# Editing a minibinder against a ChrR-like cupin domain protein

The target was a ChrR-like cupin domain-containing protein from Pseudomonadaceae.

Target sequence, possibly a single domain of the protein: MSTERAASSALQGRKTIAAKDAHWQPMHVADIKLDGVTMHLLVEADDRWRSYWMKMEAGSRSIMHRHSATEMLIVVEGSVTDCDGAVFRAADVVVYSVGSTHVLSSPRGCTLLVVESCASTLA

Starting minibinder: DEETKRRIVDAAVDFLADLIENDGLDPDSEDFQEAVAAVFAALLSYGFDSTEEIERFFEEVLRERS

Structure prediction before any mutation:
Amino acid sequence: MSTERAASSALQGRKTIAAKDAHWQPMHVADIKLDGVTMHLLVEADDRWRSYWMKMEAGSRSIMHRHSATEMLIVVEGSVTDCDGAVFRAADVVVYSVGSTHVLSSPRGCTLLVVESCASTLA
Amino acid sequence: DEETKRRIVDAAVDFLADLIENDGLDPDSEDFQEAVAAVFAALLSYGFDSTEEIERFFEEVLRERS
């Protein structure tokens, strides 16, 4: 079975939701609620990988945590600032390496799509 | 637009390659297949029209890198 077939199987029961139609829920990282950060789960494949919408209100911040696997973020709207001062804007994609840690902030707010391992932990 | 979609898929290929090279995922494993499925779901929610469109971009990007 190819990678395309696995994705096609997921799509037979798929639900795609535009950001404006998402049912935003408070986001937690390792049971810590992130103030001003909400999410909407898209896919959770076998409890190991997930993808989701993530929305950061203006002035919000994530918390530092360490990734057990590489993570991908797509900026869909607005901008996000990494702890080293790098700024990513709409259509930018960021790939974080396994074992990395980061703290994101969004002075103006943003909407992201995230693909990550469910095994991510606090740093 | 097509240029933006291509750039996003190019980065998604980097992500998947890093899973193999840095995370040590076996590209024939179920875990890798599940990661690919999560990527496709994100791209469809971004606004790609279909899995077929996403596959065409992947093929093009992979061909350019080969």
């Amino acid at each position: 079975m190819s990678t395309e077939r696995a994705a096609s199987s997921a799509l037979q029961g798929r639900k795609t939701i535009a950001a404006k139609d998402a049912h935003w829920q408070p986001m937690h990282v390792a049971d810590i609620k992130l103030d001003g950060v909400t999410m909407h789960l898209l896919v959770e494949a076998d409890d190991r990988w997930r993808s989701y919408w993530m929305k950061m209100e203006a002035g919000s911040r994530s918390i530092m945590h360490r990734h057990s696997a590489t993570e991908m973020l797509i900026v869909v709207e607005g901008s996000v600032t990494d702890c080293d001062g790098a700024v990513f804007r709409a259509a930018d994609v960021v790939v974080y390496s396994v074992g990395s840690t980061h703290v994101l902030s969004s002075p103006r707010g943003c909407t992201l799509l995230v693909v990550e391992s469910c095994a991510s932990t606090l740093a | 637009d097509e240029e933006t979609k291509r750039r996003i898929v190019d980065a998604a290929v980097d992500f998947l390659a890093d899973l193999i090279e840095n995370d040590g995922l076996d590209p024939d494993s179920e875990d890798f297949q599940e990661a690919v499925a999560a990527v496709f779901a994100a791209l469809l929610s971004y606004g790609f029209d279909s899995t077929e469109e996403i596959e065409r971009f992947f093929e093009e990007v992979l061909r350019e890198r080969s």

All structures and binding outcomes below were predicted from computed models of the interface, and none was measured.

1. E30M/A38I came out far behind the starting design, the initial reference, in the prediction. Both edits lay in the binder's second helix, where neither Glu30 nor Met30 kept hold of the target. Binder Ala38 had made a backbone hydrogen bond to target Ser51. Ile38 lost that bond and pressed against target Val43, Ala45 and Trp49, while contacts elsewhere rearranged. A branched side chain may have been too bulky where the helix ran close to the target's strands, although the edits were not tested separately.

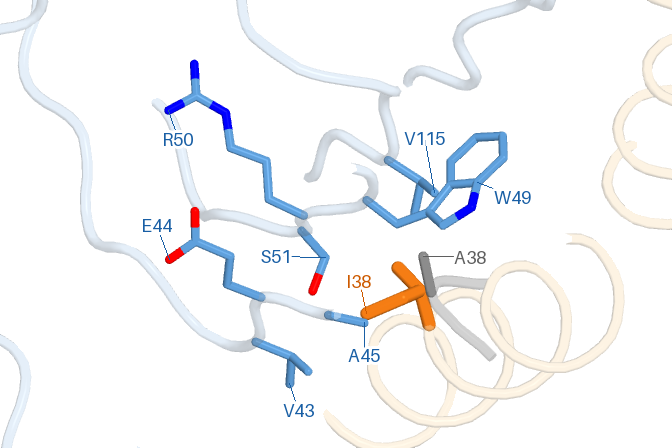
The A38I edit, with the old side chain in gray, the new one in orange, and target residues including Val43, Ala45, Trp49 and Ser51 in blue. In every panel, a dashed line is a polar contact in that particular model; the description keeps to bonds found in a majority of the models.

2. L25Q/A38D was predicted to be strongly deleterious, and the starting design remained the reference. In the loop after the binder's first helix, Leu25 had rested against target Trp49, whereas Gln25 only grazed that ring and target Arg48. Binder Asp38 reached Trp49 but, like isoleucine, lost the backbone bond to target Ser51. Weakening a hydrophobic contact and putting a charge in a tight space could each have contributed.

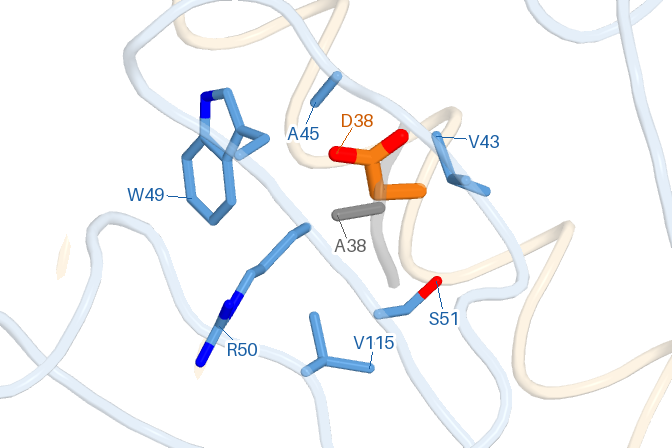
The A38D edit beside target Val43, Ala45, Trp49 and Ser51.

3. A41K/E55A was predicted to be neutral and was not kept. Binder Ala41, in the second helix, had touched target Val43, and the longer lysine also reached target Leu42. Position 55, in the binder's third helix, stayed out of the interface with either side chain. There appeared to be spare room at position 41, but filling it brought no evident advantage.

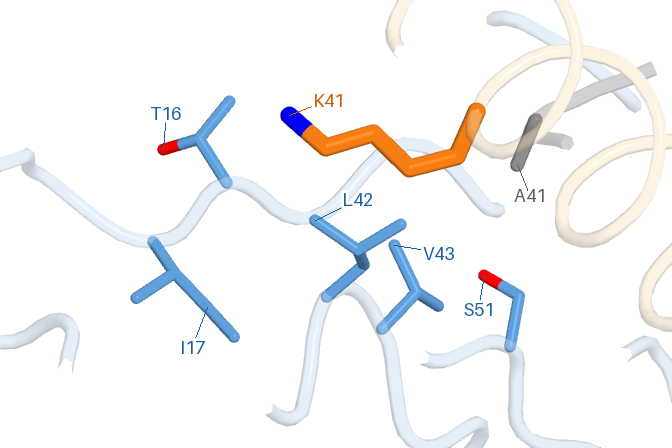
The A41K edit with target Leu42, Val43 and Ser51.

4. F40L/E55Q came out level with the reference in the prediction, so neither edit was adopted. Neither binder position, 40 in the second helix or 55 in the third, engaged the target consistently before or after, which fitted the result. A new contact between binder Ser45 and target Leu113 made no apparent difference.

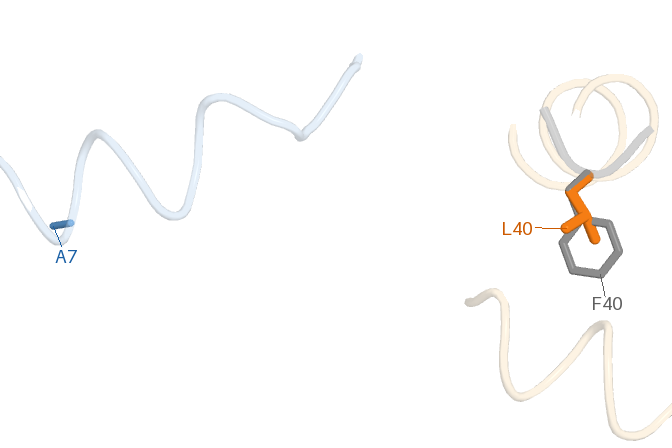
The F40L edit shown with target Ala7.

5. F40Y/S45A came out ahead in the prediction and became the reference. Binder Tyr40, like the phenylalanine before it, made no lasting contact with the target. Near the end of the second helix, binder Ser45 had lain against target Leu42 and Trp53, and Ala45 kept both while adding target Leu113. A methyl group plausibly suited these nonpolar neighbors better than a hydroxyl, which is costly to bury without a partner. The contacts pointed to S45A, but a contribution from F40Y could not be excluded.

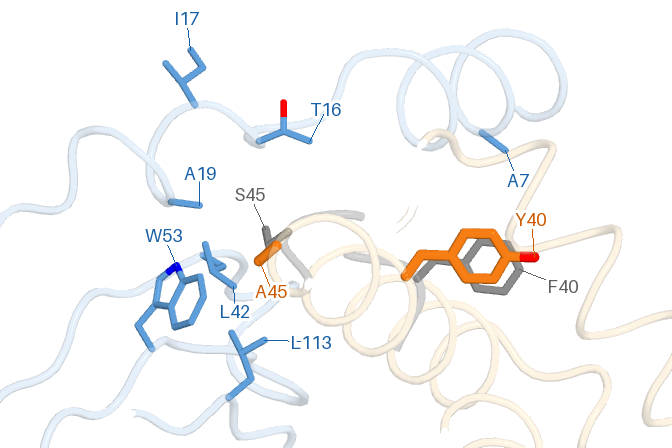
The S45A and F40Y edits with target residues including Ala7, Leu42, Trp53 and Leu113.

6. R7K/F15D was expected to hurt binding severely and was dropped. Both edits fell in the binder's first helix. In the reference, Arg7 only brushed target Ala91 and Asp92, while Phe15 sat among target Trp49, Thr70, Glu71, Met72, Val95 and Val115. The candidate could not be placed reliably on the target, so its contacts were unknown. Exchanging an aromatic ring for a carboxylate in a largely hydrophobic site seemed a likelier cause than the conservative edit at position 7.

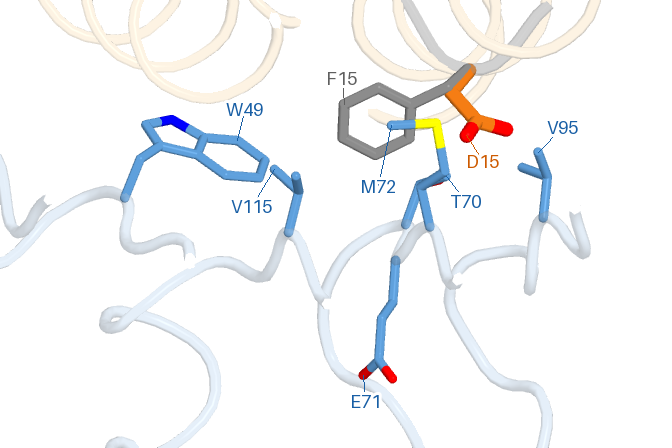
The F15D edit, superimposed on the reference pose, among target Trp49, Thr70, Met72, Val95 and Val115.

7. A11G/E30R was predicted to be beneficial, and both edits passed into the reference. In the first helix, binder Ala11 had leaned on target Val93, whereas Gly11 lightly skimmed target Met72, Val93 and Val95. In the second helix, binder Glu30 had lacked a partner, and Arg30 formed a salt bridge with target Asp46. Reversing the charge near this acidic loop residue may have helped, or removing the methyl group may have let the first helix settle differently. This candidate could not distinguish the two.

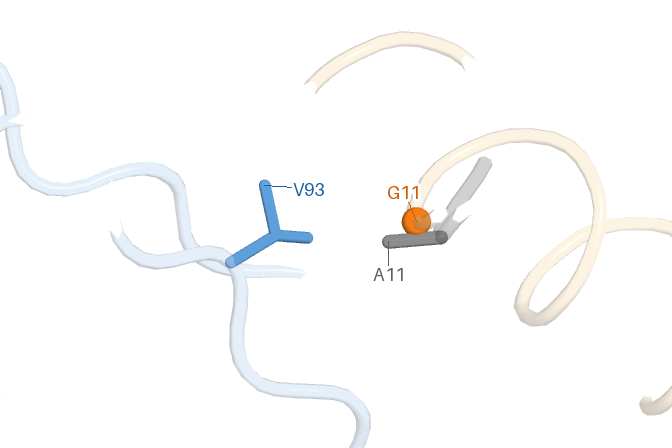
The A11G edit next to target Val93.

8. R7N/F15K fell far behind in the prediction and was discarded. Binder Arg7 had been only marginally in touch with target Ala91 and Val93, while Phe15 still filled the site around target Met72, Val95 and Val115. No dependable binding pose emerged for the candidate. With charges of both signs now faring badly at position 15, loss of the hydrophobic ring was the simplest inference, though position 7 had changed each time too.

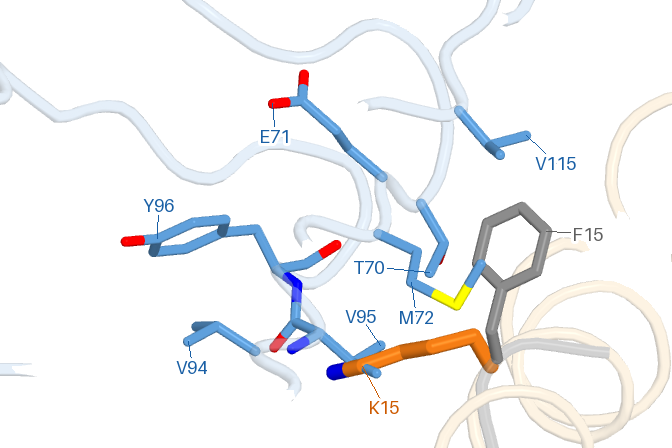
The F15K edit, overlaid on the reference pose, with target Thr70, Glu71, Met72, Val95 and Val115.

9. A17E/Y46A was expected to hurt, and the reference stood. Position 17, in the binder's first helix, had no regular partner on the target as alanine or glutamate. At the end of the second helix, binder Tyr46 had covered target Ile74, Val76 and Leu113, but Ala46 scarcely reached Leu113. Uncovering this hydrophobic patch probably cost more than was recovered by a new contact between binder Thr51 and target Leu11.

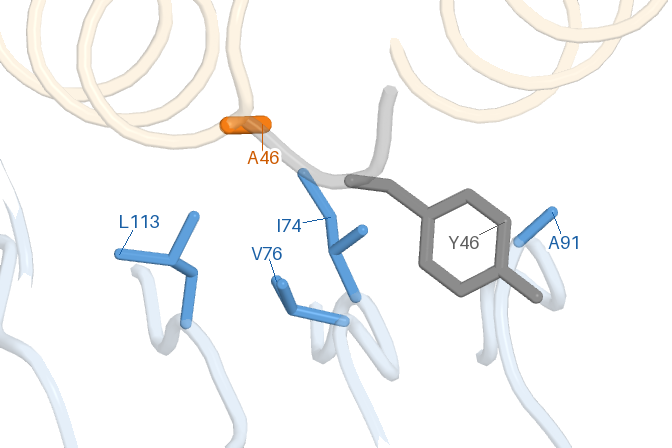
The Y46A edit facing target Ile74, Val76 and Leu113.

10. D31G/A45L was predicted to be deleterious by a wide margin and was rejected. Early in the second helix, binder Asp31 had formed a salt bridge with target Arg48, along with side-chain and backbone hydrogen bonds to target Trp49. Gly31 kept only the backbone bond. Binder Leu45 still met target Leu42 and Trp53 but lost Leu113, and binder Val39 parted from target Val115. Leucine may have wedged the helix away from the target, and glycine may have made the helix less stable.

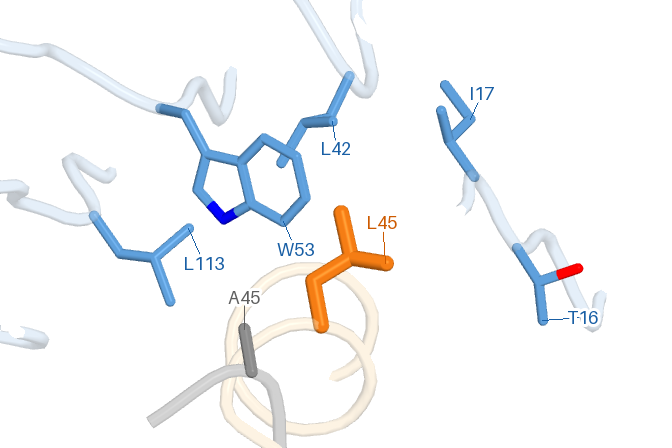
The A45L edit among target Leu42, Trp53 and Leu113.

11. A35L/A45N came out behind in the prediction and was not carried forward. In the middle of the second helix, binder Leu35 touched target Trp49 as alanine had. Binder Asn45 kept target Trp53 and Leu113, traded target Leu42 for Thr16, and hydrogen-bonded to the backbone of target Ile17. The whole binder shifted. Its first helix gained contacts with target Thr70, Ala91 and Val95, but target Trp49 lost binder Phe15 and Leu19 and its bond to the backbone of binder Asp31. Either enlarged side chain could have driven the movement.

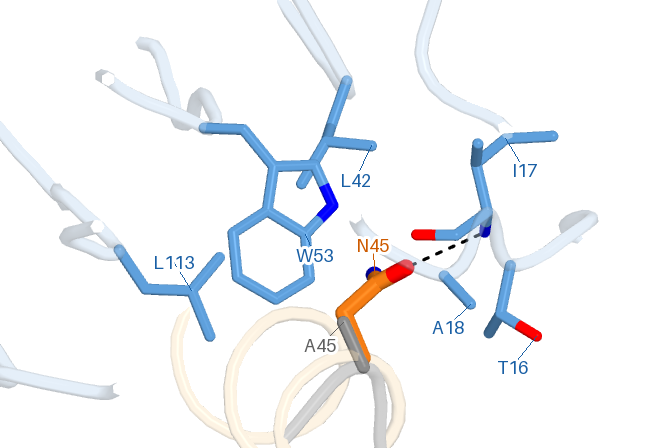
The A45N edit, with the old binder laid onto the new pose, near target Thr16, Ile17, Leu42, Trp53 and Leu113.

12. D18S/E34G was expected to help, and this candidate became the reference. In the first helix, binder Asp18 had made only glancing contact with target Thr70 and Val95, whereas Ser18 hydrogen-bonded to Thr70. In the second, binder Glu34 had lain against target Ala45 and Asp46, bringing like charges together. Gly34 removed that pairing and only brushed target Ala45 and Trp49. The new bond, relief from repulsion, or both presumably outweighed the loss of contact between binder Phe15 and target Trp49.

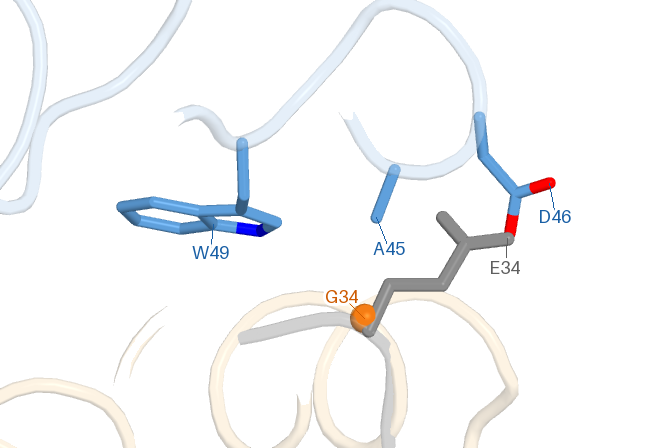
The E34G edit beside target Ala45, Asp46 and Trp49.

13. R7Q/Y46K was predicted to be neutral, leaving the reference unchanged. Binder Gln7 hydrogen-bonded to the backbone of target Ala91, which arginine had hardly reached. Binder Lys46 retained tyrosine's contacts with target Val76 and Leu113 but lost Ile74, and binder Asp31 sat less closely against target Arg48. Lysine's long hydrocarbon stem may have replaced part of the ring in a way that alanine could not, although the bond from Gln7 might also have masked a loss.

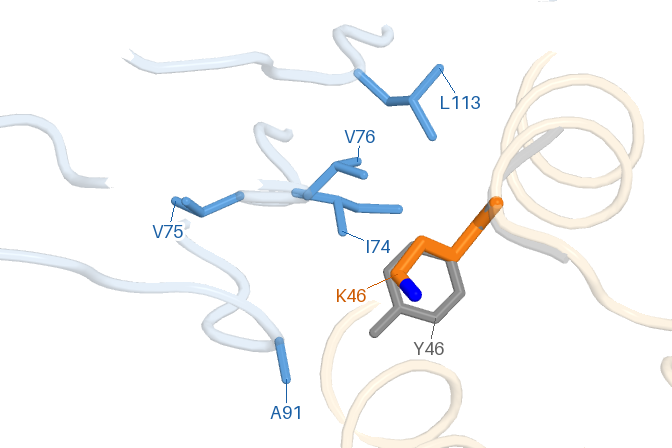
The Y46K edit with target Ile74, Val76, Ala91 and Leu113.

14. L19T/D31A was expected neither to help nor to hurt and was set aside. In the first helix, binder Thr19 preserved leucine's contacts with target Trp49 and Thr70. Binder Ala31 gave up the salt bridge to target Arg48 and the side-chain bond to Trp49, but its backbone bonded to both target Asp46 and Trp49. Among other rearrangements, binder Phe15 regained Trp49. The salt bridge thus appeared dispensable, suggesting that candidate 10 had suffered more from leucine at 45 or the flexibility of glycine than from the missing charge.

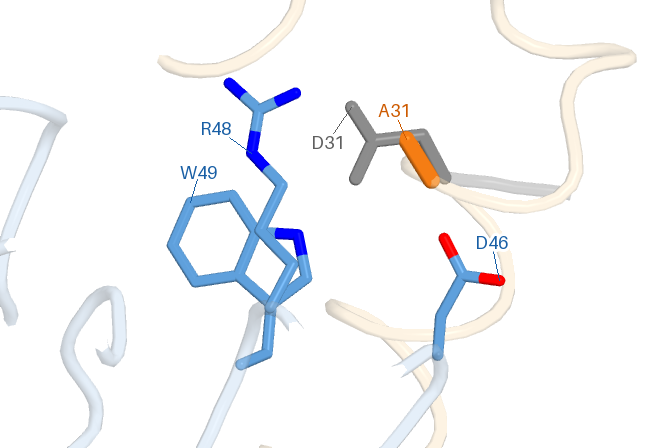
The D31A edit near target Asp46, Arg48 and Trp49.

15. N22E/D49L came out far behind in the prediction and was not adopted. At the end of the binder's first helix, Asn22 and Glu22 alike only skimmed target Val98. Position 49, in the loop after the binder's second helix, made no sustained contact as aspartate or leucine. These local contacts did not explain so large a drop. Elsewhere, binder Ser18 lost its bond to target Thr70, binder Asp23 fitted less closely against that threonine, and binder Ala45 left target Leu113, so the effect may have been indirect.

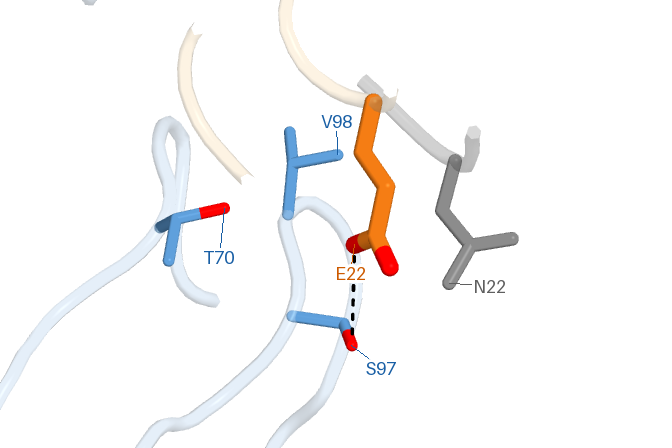
The N22E edit alongside target Thr70, Ser97 and Val98.

16. R30Y/A41F roughly tied with the reference in the prediction, and neither edit was kept. Binder Tyr30 lost arginine's salt bridge to target Asp46 and found no other partner. Binder Phe41 touched target Val43 just as alanine had, again suggesting room at that position. Unless the phenylalanine compensated for it, the salt bridge seemed to matter little in this reference, which cautioned against crediting E30R alone for the gain in candidate 7.

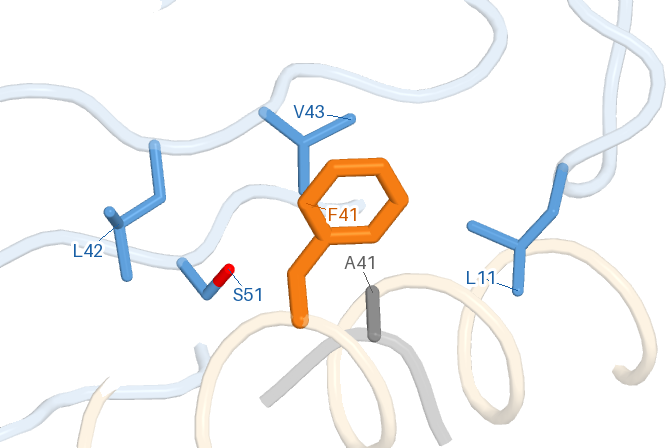
The A41F edit with target Leu11, Leu42, Val43 and Ser51.

The best design overall was candidate 12, which carried A11G/D18S/E30R/E34G/F40Y/S45A. It came out far ahead of the starting design in the prediction, and its interface was modelled with confidence.

Final sequence: DEETKRRIVDGAVDFLASLIENDGLDPDSRDFQGAVAAVYAALLAYGFDSTEEIERFFEEVLRERS

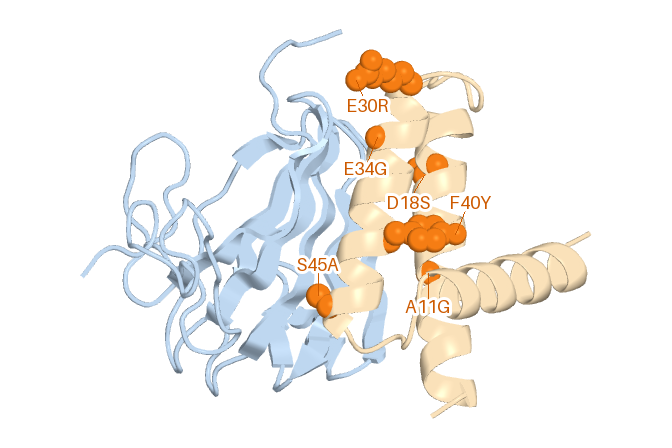
The final complex, with the target in pale blue, the binder in pale orange, and side chains that differ from the start as orange spheres.

Against this target, the predictions favored two helices laying hydrophobic side chains across the strands, with polar contacts at the neighboring loops. Binder Phe15 appeared to be the main anchor, against target Met72, Val95 and Val115, supported by binder Ile8 and Val39. Binder position 46 seemed to need a side chain long enough to reach target Val76 and Leu113, as tyrosine and lysine did. Binder Leu19, Leu25 and Ala35 surrounded target Trp49, while binder Ser18 and Asp23 hydrogen-bonded to target Thr70.

Small residues were favored where the binder's helices approached the target closely: alanine at 38 and 45, and glycine at 11 and 34. Position 41 tolerated bulk, and the salt bridges from binder Arg30 and Asp31 each appeared replaceable. The predictions argued against a charge at binder position 15, larger or polar residues at 38 and 45, truncation at 46, and probably an acidic side chain beside target Asp46. Because every candidate carried paired edits, these preferences for individual positions remained inferences.